Mutations at the interface of a nanobody and a Vibrio peptidase C39 domain

The starting design was a 120-residue nanobody (VHH) directed at a peptidase C39 domain-containing protein from Vibrio, of which the sequence shown may be a single domain. All structures and binding outcomes described here were predicted, and none was measured.

Target: MVRIGAQGMNLKQVMELASRIRLIARAVQCEIEELDQLTLPCIIHWDLNHFVVLTKVCNGKVDINDPAQGKRQLSTIEFARCFTGIALELPPQ

Starting design: EVQLVESGGGLVQPGGSLRLSCTTSTSSYLIVMTGWYRQAPGKQRELVASIISSGRTDYADSMKGRFTISRDNARNTVFLEMNNLTTEDTAVYYCNAQLLGRDLGTYDYWGQGTQVTVSS

Co-folded model of the target and the binder:
């Protein structure tokens, strides 16, 4: 997994990373009740125009890594307000 | 590449019911949100109801309780159940889909509309 926010990435590198995600990721539709079925970590669609990394789902709490805001822990209710239902699962190494 | 097909409109008496359907066909896009909008003559298009991929629904205040949005994910079909219709519900109803492309961009598509007429 490439760390988000690395300095020194040029435009070509950013486009290549995005292209690799689109080529290797499995896009799934996921309801809140199905979050525990996702292969983690995964990329999730957020607020219709943003993407964050979902890292953990446990005991009614959800951990995300937001490139704009950093690491956050949310309740399922808070999560549901922003999660659109689209997840991009990455193949296991 | 993307097609939205609406059906189920028609003429109905006041107090009646209709079920609208919208089927979205796409091979390359993910359906993020599907919604129903309506436009009466001389009025602005307004949201009726929407359903997002996660299952969350949203209704315009005036439609809540009379209209129900639902979906069949296997067929990429979204339904609008409209009950207790009045003449003020007469409008062209449009299906809208927000799709996520492989470039991770969002794209809007609209159906051609289906007429609903509530009249004695």
């Amino acid at each position: 997994m490439v760390r988000i926010g690395a300095q020194g990435m040029n435009l070509k590198q950013v486009m290549e990373l995005a292209s690799r995600i689109r080529l290797i990721a499995r896009a799934v539709q996921c309801e809140i009740e199905e979050l525990d079925q996702l292969t983690l970590p995964c990329i999730i669609h957020w607020d219709l125009n943003h993407f964050v990394v979902l890292t953990k789902v446990c005991n009614g709490k959800v951990d995300i890594n937001d490139p704009a805001q950093g690491k956050r822990q949310l309740s399922t209710i808070e999560f549901a307000r922003c999660f659109t239902g689209i997840a991009l699962e990455l193949p296991p190494q | 590449e993307v097609q939205l097909v609406e059906s189920g409109g028609g003429l109905v008496q006041p107090g009646g019911s209709l079920r609208l359907s919208c089927t979205t066909s796409t091979s390359s896009y993910l359906i993020v949100m599907t919604g129903w909008y309506r436009q009466a003559p001389g009025k602005q298009r307004e949201l009726v109801a929407s359903i997002i991929s996660s299952g969350r629904t949203d209704y315009a205040d005036s439609m809540k309780g009379r209209f129900t949005i639902s979906r069949d994910n296997a067929r990429n079909t979204v339904f609008l159940e409209m009950n207790n219709l009045t003449t003020e519900d007469t409008a062209v109803y449009y299906c809208n889909a927000q799709l996520l492309g492989r470039d991770l961009g969002t794209y809007d598509y609209w159906g051609q509309g289906t007429q609903v007429t509530v009249s004695s």

Residues are numbered sequentially along each chain, not by an antibody scheme. The nanobody met the target with all three of its binding loops (CDRs). CDR1 rested on strand residues A27, H45 and I86 and on T84, CDR2 ran along the target's loop at T84 and G85, and CDR3 reached F51 and L88. Framework residue R71 formed a salt bridge with target E31. Each candidate was made from, and compared with, the best design so far, termed the baseline. Mutations always refer to the nanobody.

(1) The first candidate combined V32I in CDR1 with S54T in CDR2. V32 had rested against target H45 and T84, and S54 had shared a backbone hydrogen bond with T84. Predicted binding was reduced, and the candidate could not be placed reliably. Each mutation added a methyl group, so crowding near T84 was a possible cause.

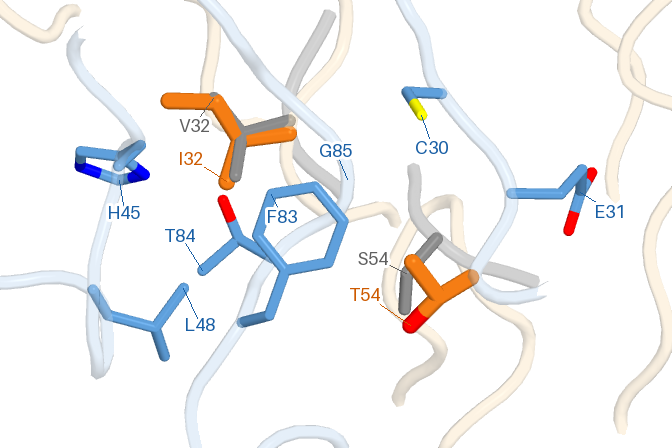
V32I and S54T near target H45 and T84, with old side chains in gray, new ones in orange and target residues in blue. Throughout, dashed lines are the polar contacts of just the one model drawn; the text goes by what most predictions agree on, which may be fewer bonds.

(2) I52E replaced a CDR2 residue lying against target L48 and T84, while D103W replaced a CDR3 residue that grazed R22. The pair was predicted to diminish binding sharply and gave no dependable pose. A charge beside L48 may have been costly, although the bulky tryptophan could also have been responsible.

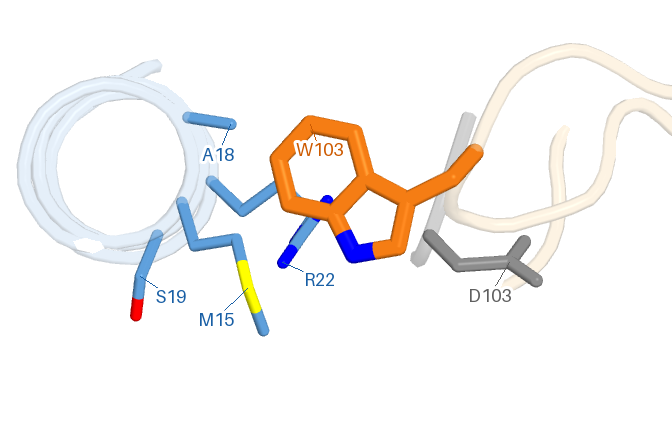
D103W near target S19 and R22, with the variant laid onto the earlier design's pose.

(3) L100N altered the CDR3 leucine that sat against target F51. This mutation alone was computed to be strongly unfavorable, leaving the binding position uncertain. Asparagine is similar in size but polar, which suggested that the aromatic ring needed a hydrophobic partner.

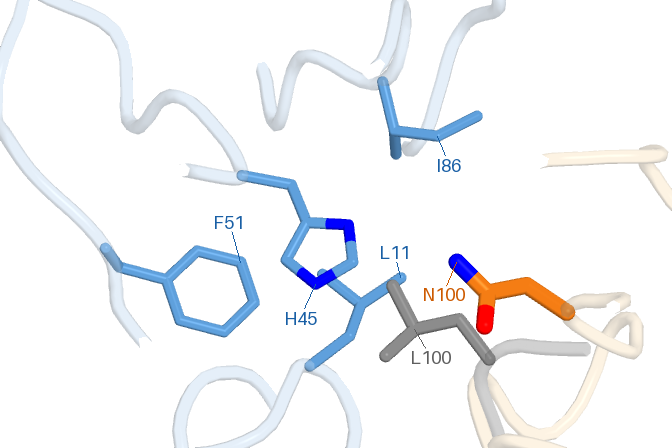
L100N near target H45 and F51.

(4) R56G and T106L were made together. R56, in CDR2, had hydrogen-bonded to the backbone of target A80 and R81, and T106, in CDR3, had brushed L48. The candidate was predicted to bind far worse and had no well-defined pose. Glycine could not supply the arginine's side-chain bonds, but its effect was not separated from that of T106L.

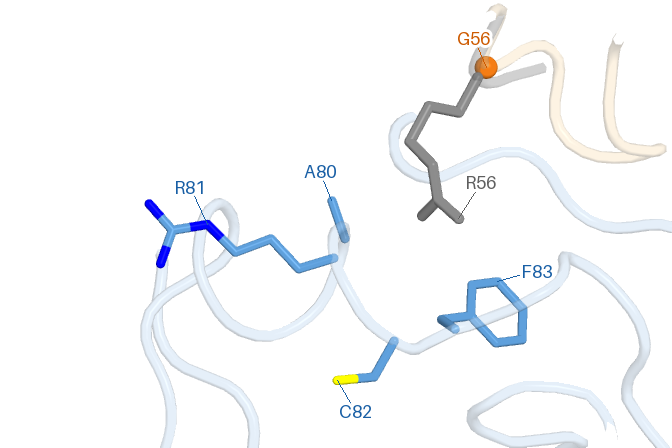
R56G near target A80 and R81, with the variant laid onto the earlier design's pose.

(5) S53E changed a CDR2 serine that lay against target G85 and I86 and hydrogen-bonded through its backbone to Q29 and T84. Predicted binding was greatly reduced, with no reliable placement. So close a backbone approach probably left little room for a long, charged side chain.

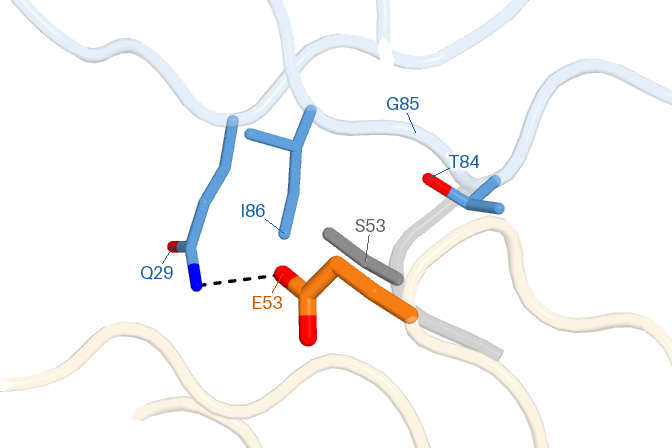
S53E near target Q29, T84 and G85.

(6) The same serine was changed in S53R, alongside R102Y at a CDR3 position that only skimmed target R22. The combination was computed to be unfavorable, and its pose was unresolved. Since both charges had now fared poorly at position 53, size seemed a likelier obstacle than sign, though R102Y may have contributed.

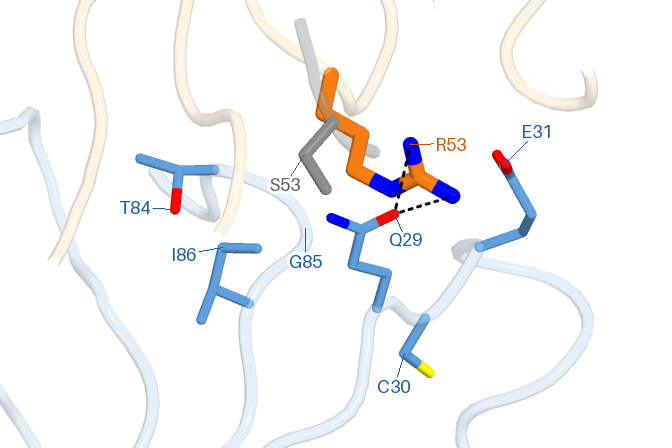
S53R near target Q29, T84 and G85.

(7) S53L put a hydrophobic residue at the serine's site beside target G85, and T106D put an acid where threonine had brushed L48. This candidate was predicted to bind much worse and found no convincing position. Either excess bulk at 53 or a charge near the leucine could have accounted for this.

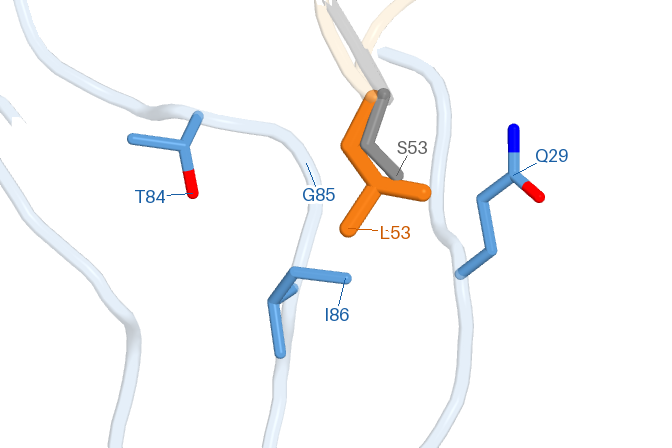
S53L near target G85 and I86, with the variant laid onto the earlier design's pose.

(8) T106I was tested alone, at the threonine in marginal contact with target L48. It was predicted to diminish binding, and the complex became uncertain. The original light contact did not explain this, although isoleucine keeps threonine's branching while lacking its hydroxyl, which may have mattered.

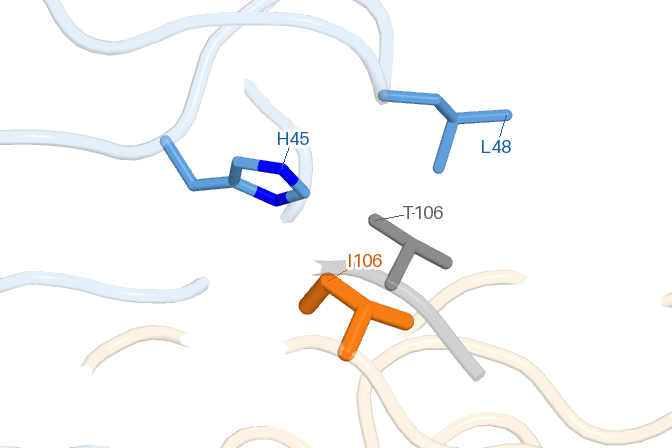
T106I near target H45 and L48.

(9) S53H and R56W introduced aromatic rings where CDR2 had bonded to target Q29 and T84 and to the A80 and R81 backbone, respectively. Predicted binding was reduced, and no trustworthy pose emerged. Crowding at 53 and loss of the arginine's bonds were both plausible causes.

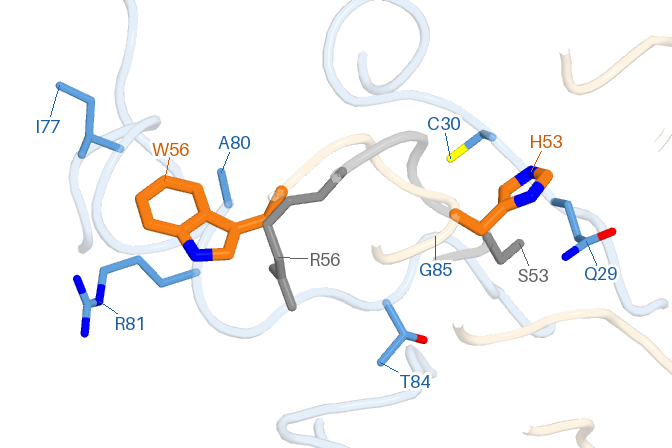
S53H and R56W near target Q29, A80, R81 and T84.

(10) Q98K replaced a CDR3 glutamine at the fringe of target L48. It was predicted to boost binding, and the candidate became the baseline. The lysine made no persistent target contact, so the contacts did not explain the gain. An effect on the shape of CDR3 was one possibility.

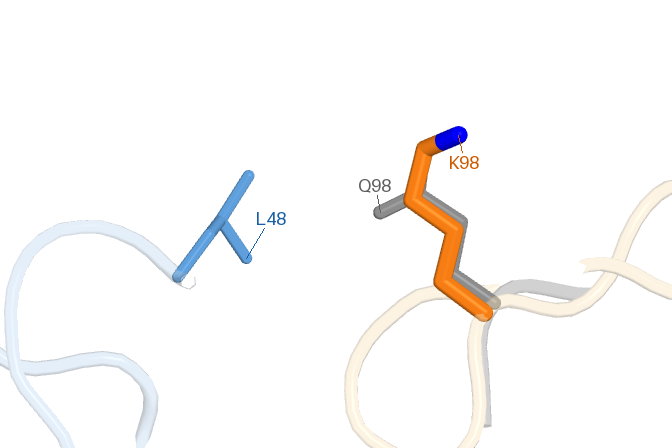
Q98K near target L48.

(11) On the Q98K baseline, S53Y was paired with L100N, changing the residues next to target G85 and F51, respectively. The pair was computed to be highly unfavorable and could not be positioned with confidence. L100N had already had such an effect alone, so little could be inferred about the tyrosine.

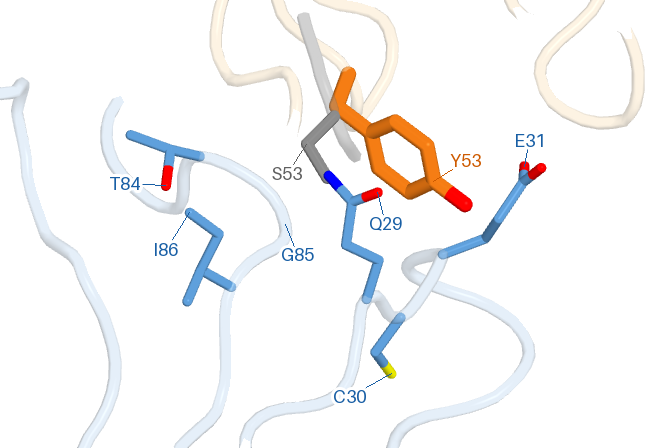
S53Y near target Q29, T84 and G85.

(12) S53G removed the side chain beside target G85 and I86, and R102Y replaced an arginine that lightly touched A18 and R22. The candidate was predicted to bind worse. Y102 lay against R22 and hydrogen-bonded to it, and new bonds linked nanobody S54 to the target's F83 backbone and nanobody N73 to target E31. G53 kept the T84 backbone bond but lost Q29, G85 and I86, a loss that may have outweighed those additions.

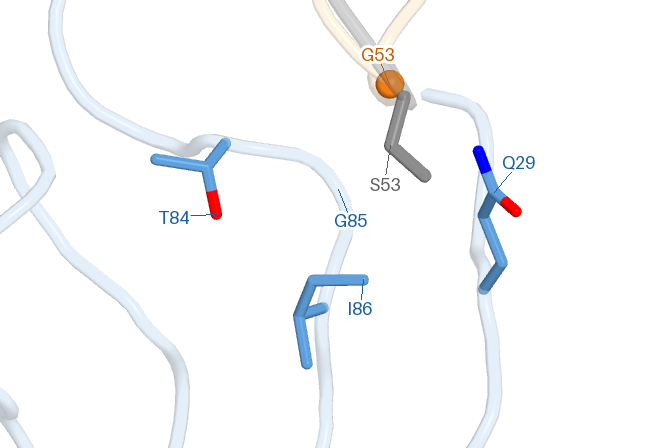
S53G near target Q29, T84, G85 and I86.

(13) L30Y changed a CDR1 leucine resting on target A27 and I86, while S54G changed the serine backbone-bonded to T84. Predicted binding was reduced. G54 preserved that bond, and Y30 retained A27 but not I86. Poorer hydrophobic packing or a more flexible CDR2 might have been responsible.

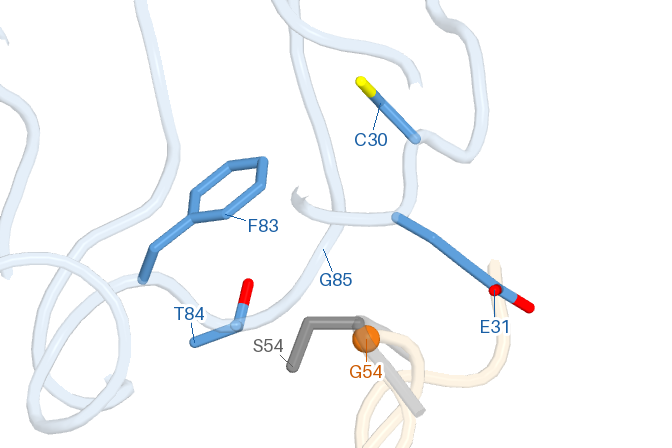
S54G near target F83 and T84.

(14) L30V shortened the leucine on target A27 and I86, and R56W replaced the arginine bonded to A80 and R81. Together they were computed to be unfavorable. V30 touched only I86, and W56 lay against A80 and R81 without hydrogen bonds. Nanobody S54 gained a bond to the target's F83 backbone, which apparently did not compensate.

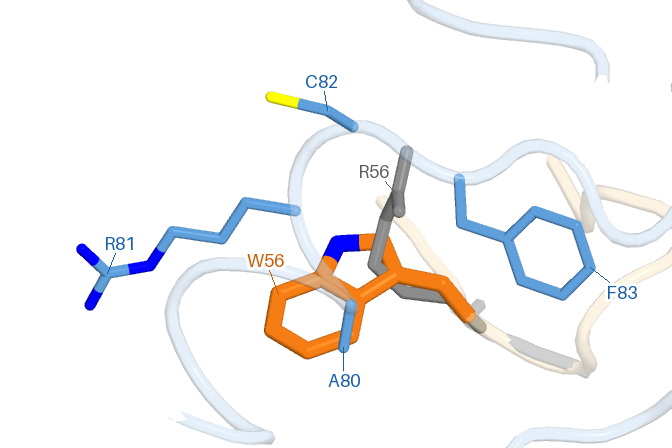
R56W near target A80 and R81.

(15) I52L altered the residue against target T84, and R102D reversed the charge of one grazing A18 and R22. Predicted binding was improved, and both mutations joined Q98K in the baseline. L52 still met T84 and D102 lightly touched S19 and R22, while nanobody R56 lost its bond to A80. An acid may have suited the vicinity of R22 better than another arginine, but neither mutation was tested alone.

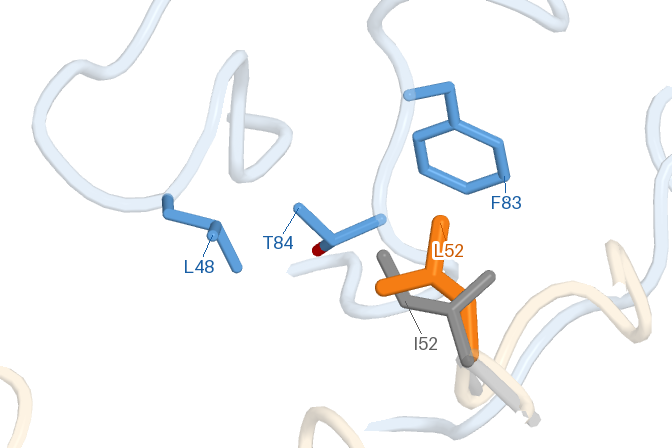
I52L near target L48 and T84.

(16) L100E and D102T changed the leucine now against target H45 and F51 and the aspartate near S19 and R22. They were predicted to diminish binding severely. E100 instead met L11, T102 skimmed L11 and K12, and nanobody L104 lost F51, although nanobody N73 gained a bond to E31. CDR3 appeared to have been displaced, consistent with a need for a nonpolar residue at 100.

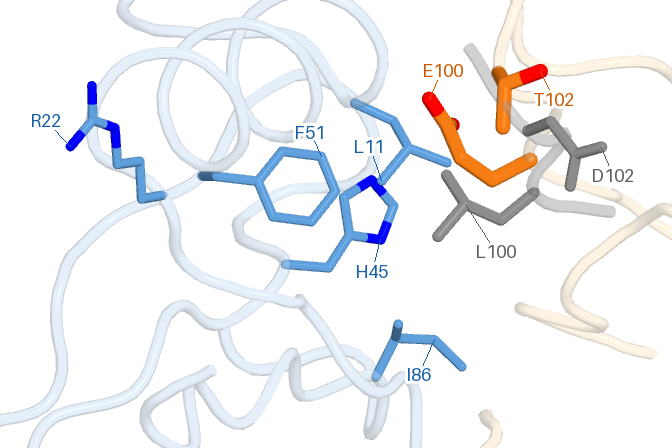
L100E and D102T near target L11, R22, H45 and F51.

(17) S54P replaced a serine that touched target F83 and backbone-bonded to T84, while D102G removed the acid near R22. The candidate was predicted to bind far worse, without a reliable pose. Proline restricts the backbone and lacks an amide hydrogen, so it may have disrupted the pairing with T84, although D102G could have shared the blame.

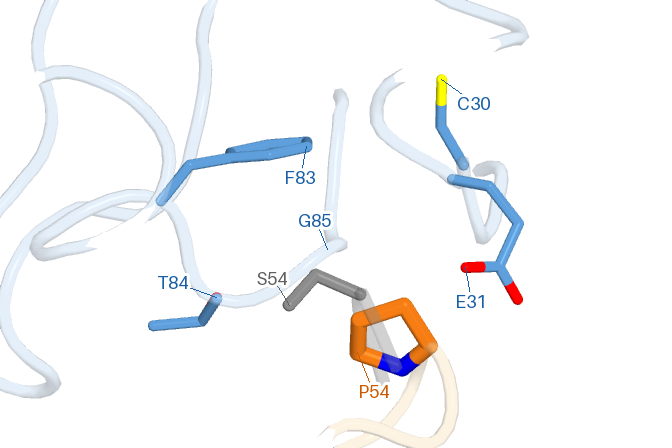
S54P near target F83 and T84.

(18) L30I changed the leucine on target A27 and I86, and S53A changed the serine that touched G85 and bonded to Q29 and T84. The pair was computed to be favorable and was carried into the baseline. I30 rested on R22 and I86, while A53 kept both backbone bonds and fitted against Q29, G85 and I86. A methyl group plausibly suited this tight site, though L30I may have supplied some or all of the gain.

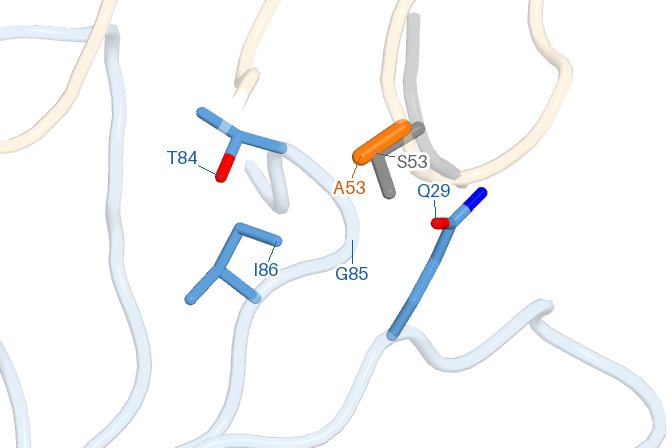
S53A near target Q29, T84, G85 and I86.

(19) V32N replaced the valine against target H45 and T84, and D102Y replaced the aspartate at the edge of A18, S19 and R22. Predicted binding was markedly reduced, and the baseline was kept. N32 hydrogen-bonded to H45 and T84 and Y102 met A27, but nanobody L104 lost A18, R22 and L88. The new polar bonds seemed a poor exchange for that packing.

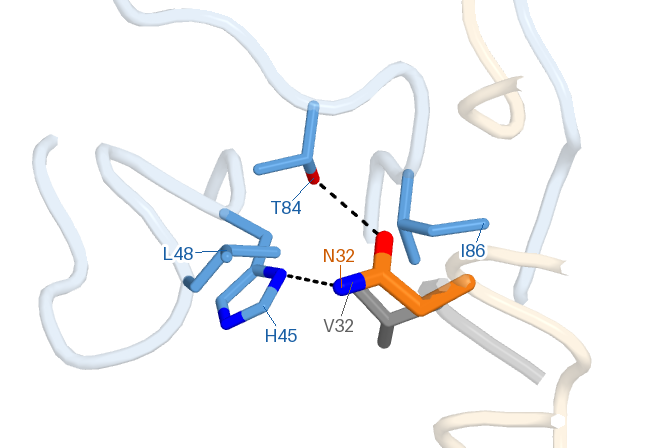
V32N near target H45 and T84.

The best design overall was candidate 18, carrying L30I, I52L, S53A, Q98K and R102D. It was predicted to bind far better than the starting design, with moderate confidence in its modelled interface.

Final design: EVQLVESGGGLVQPGGSLRLSCTTSTSSYIIVMTGWYRQAPGKQRELVASILASGRTDYADSMKGRFTISRDNARNTVFLEMNNLTTEDTAVYYCNAKLLGDDLGTYDYWGQGTQVTVSS

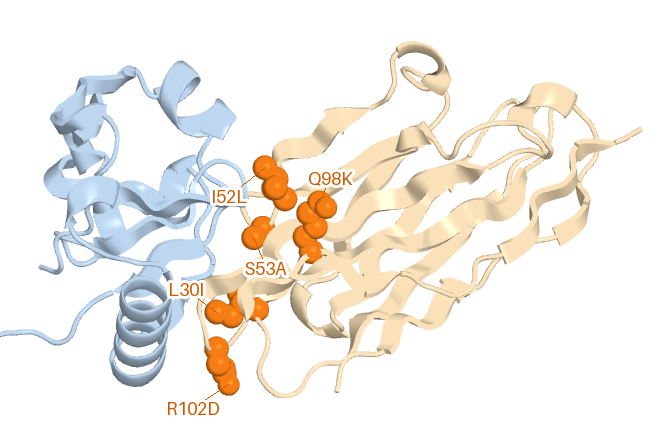
The final complex, with the target in pale blue, the nanobody in pale orange and side chains that differ from the start as orange spheres.

The predictions favored a binder that lay closely along target T84 to I86 and covered F51. In CDR2, this meant a small side chain at 53, such as alanine, with backbone bonds to Q29 and T84, serine at 54 also pairing with T84, and an aliphatic residue at 52. Branched hydrophobic residues served in CDR1, with I30 on target R22 and I86, and V32 on H45 and T84. In CDR3, L100 covered target H45 and F51, while L104, never mutated, spanned A18, I21, R22, F51 and L88.

Around this core, the final model linked nanobody R56 to the target's A80 backbone, R71 to E31, T106 to the L48 backbone and the S28 backbone to R22. Lysine was favored at 98, where it finally rested against target L48, and aspartate more tentatively at 102. The predictions most clearly disfavored glutamate at 53, a polar residue at 100 and isoleucine at 106. Paired mutations also argued against other large residues or glycine at 53, a charge at 52, proline at 54 and replacing R56. Added hydrogen bonds did not improve predicted binding in candidates that gave up close packing.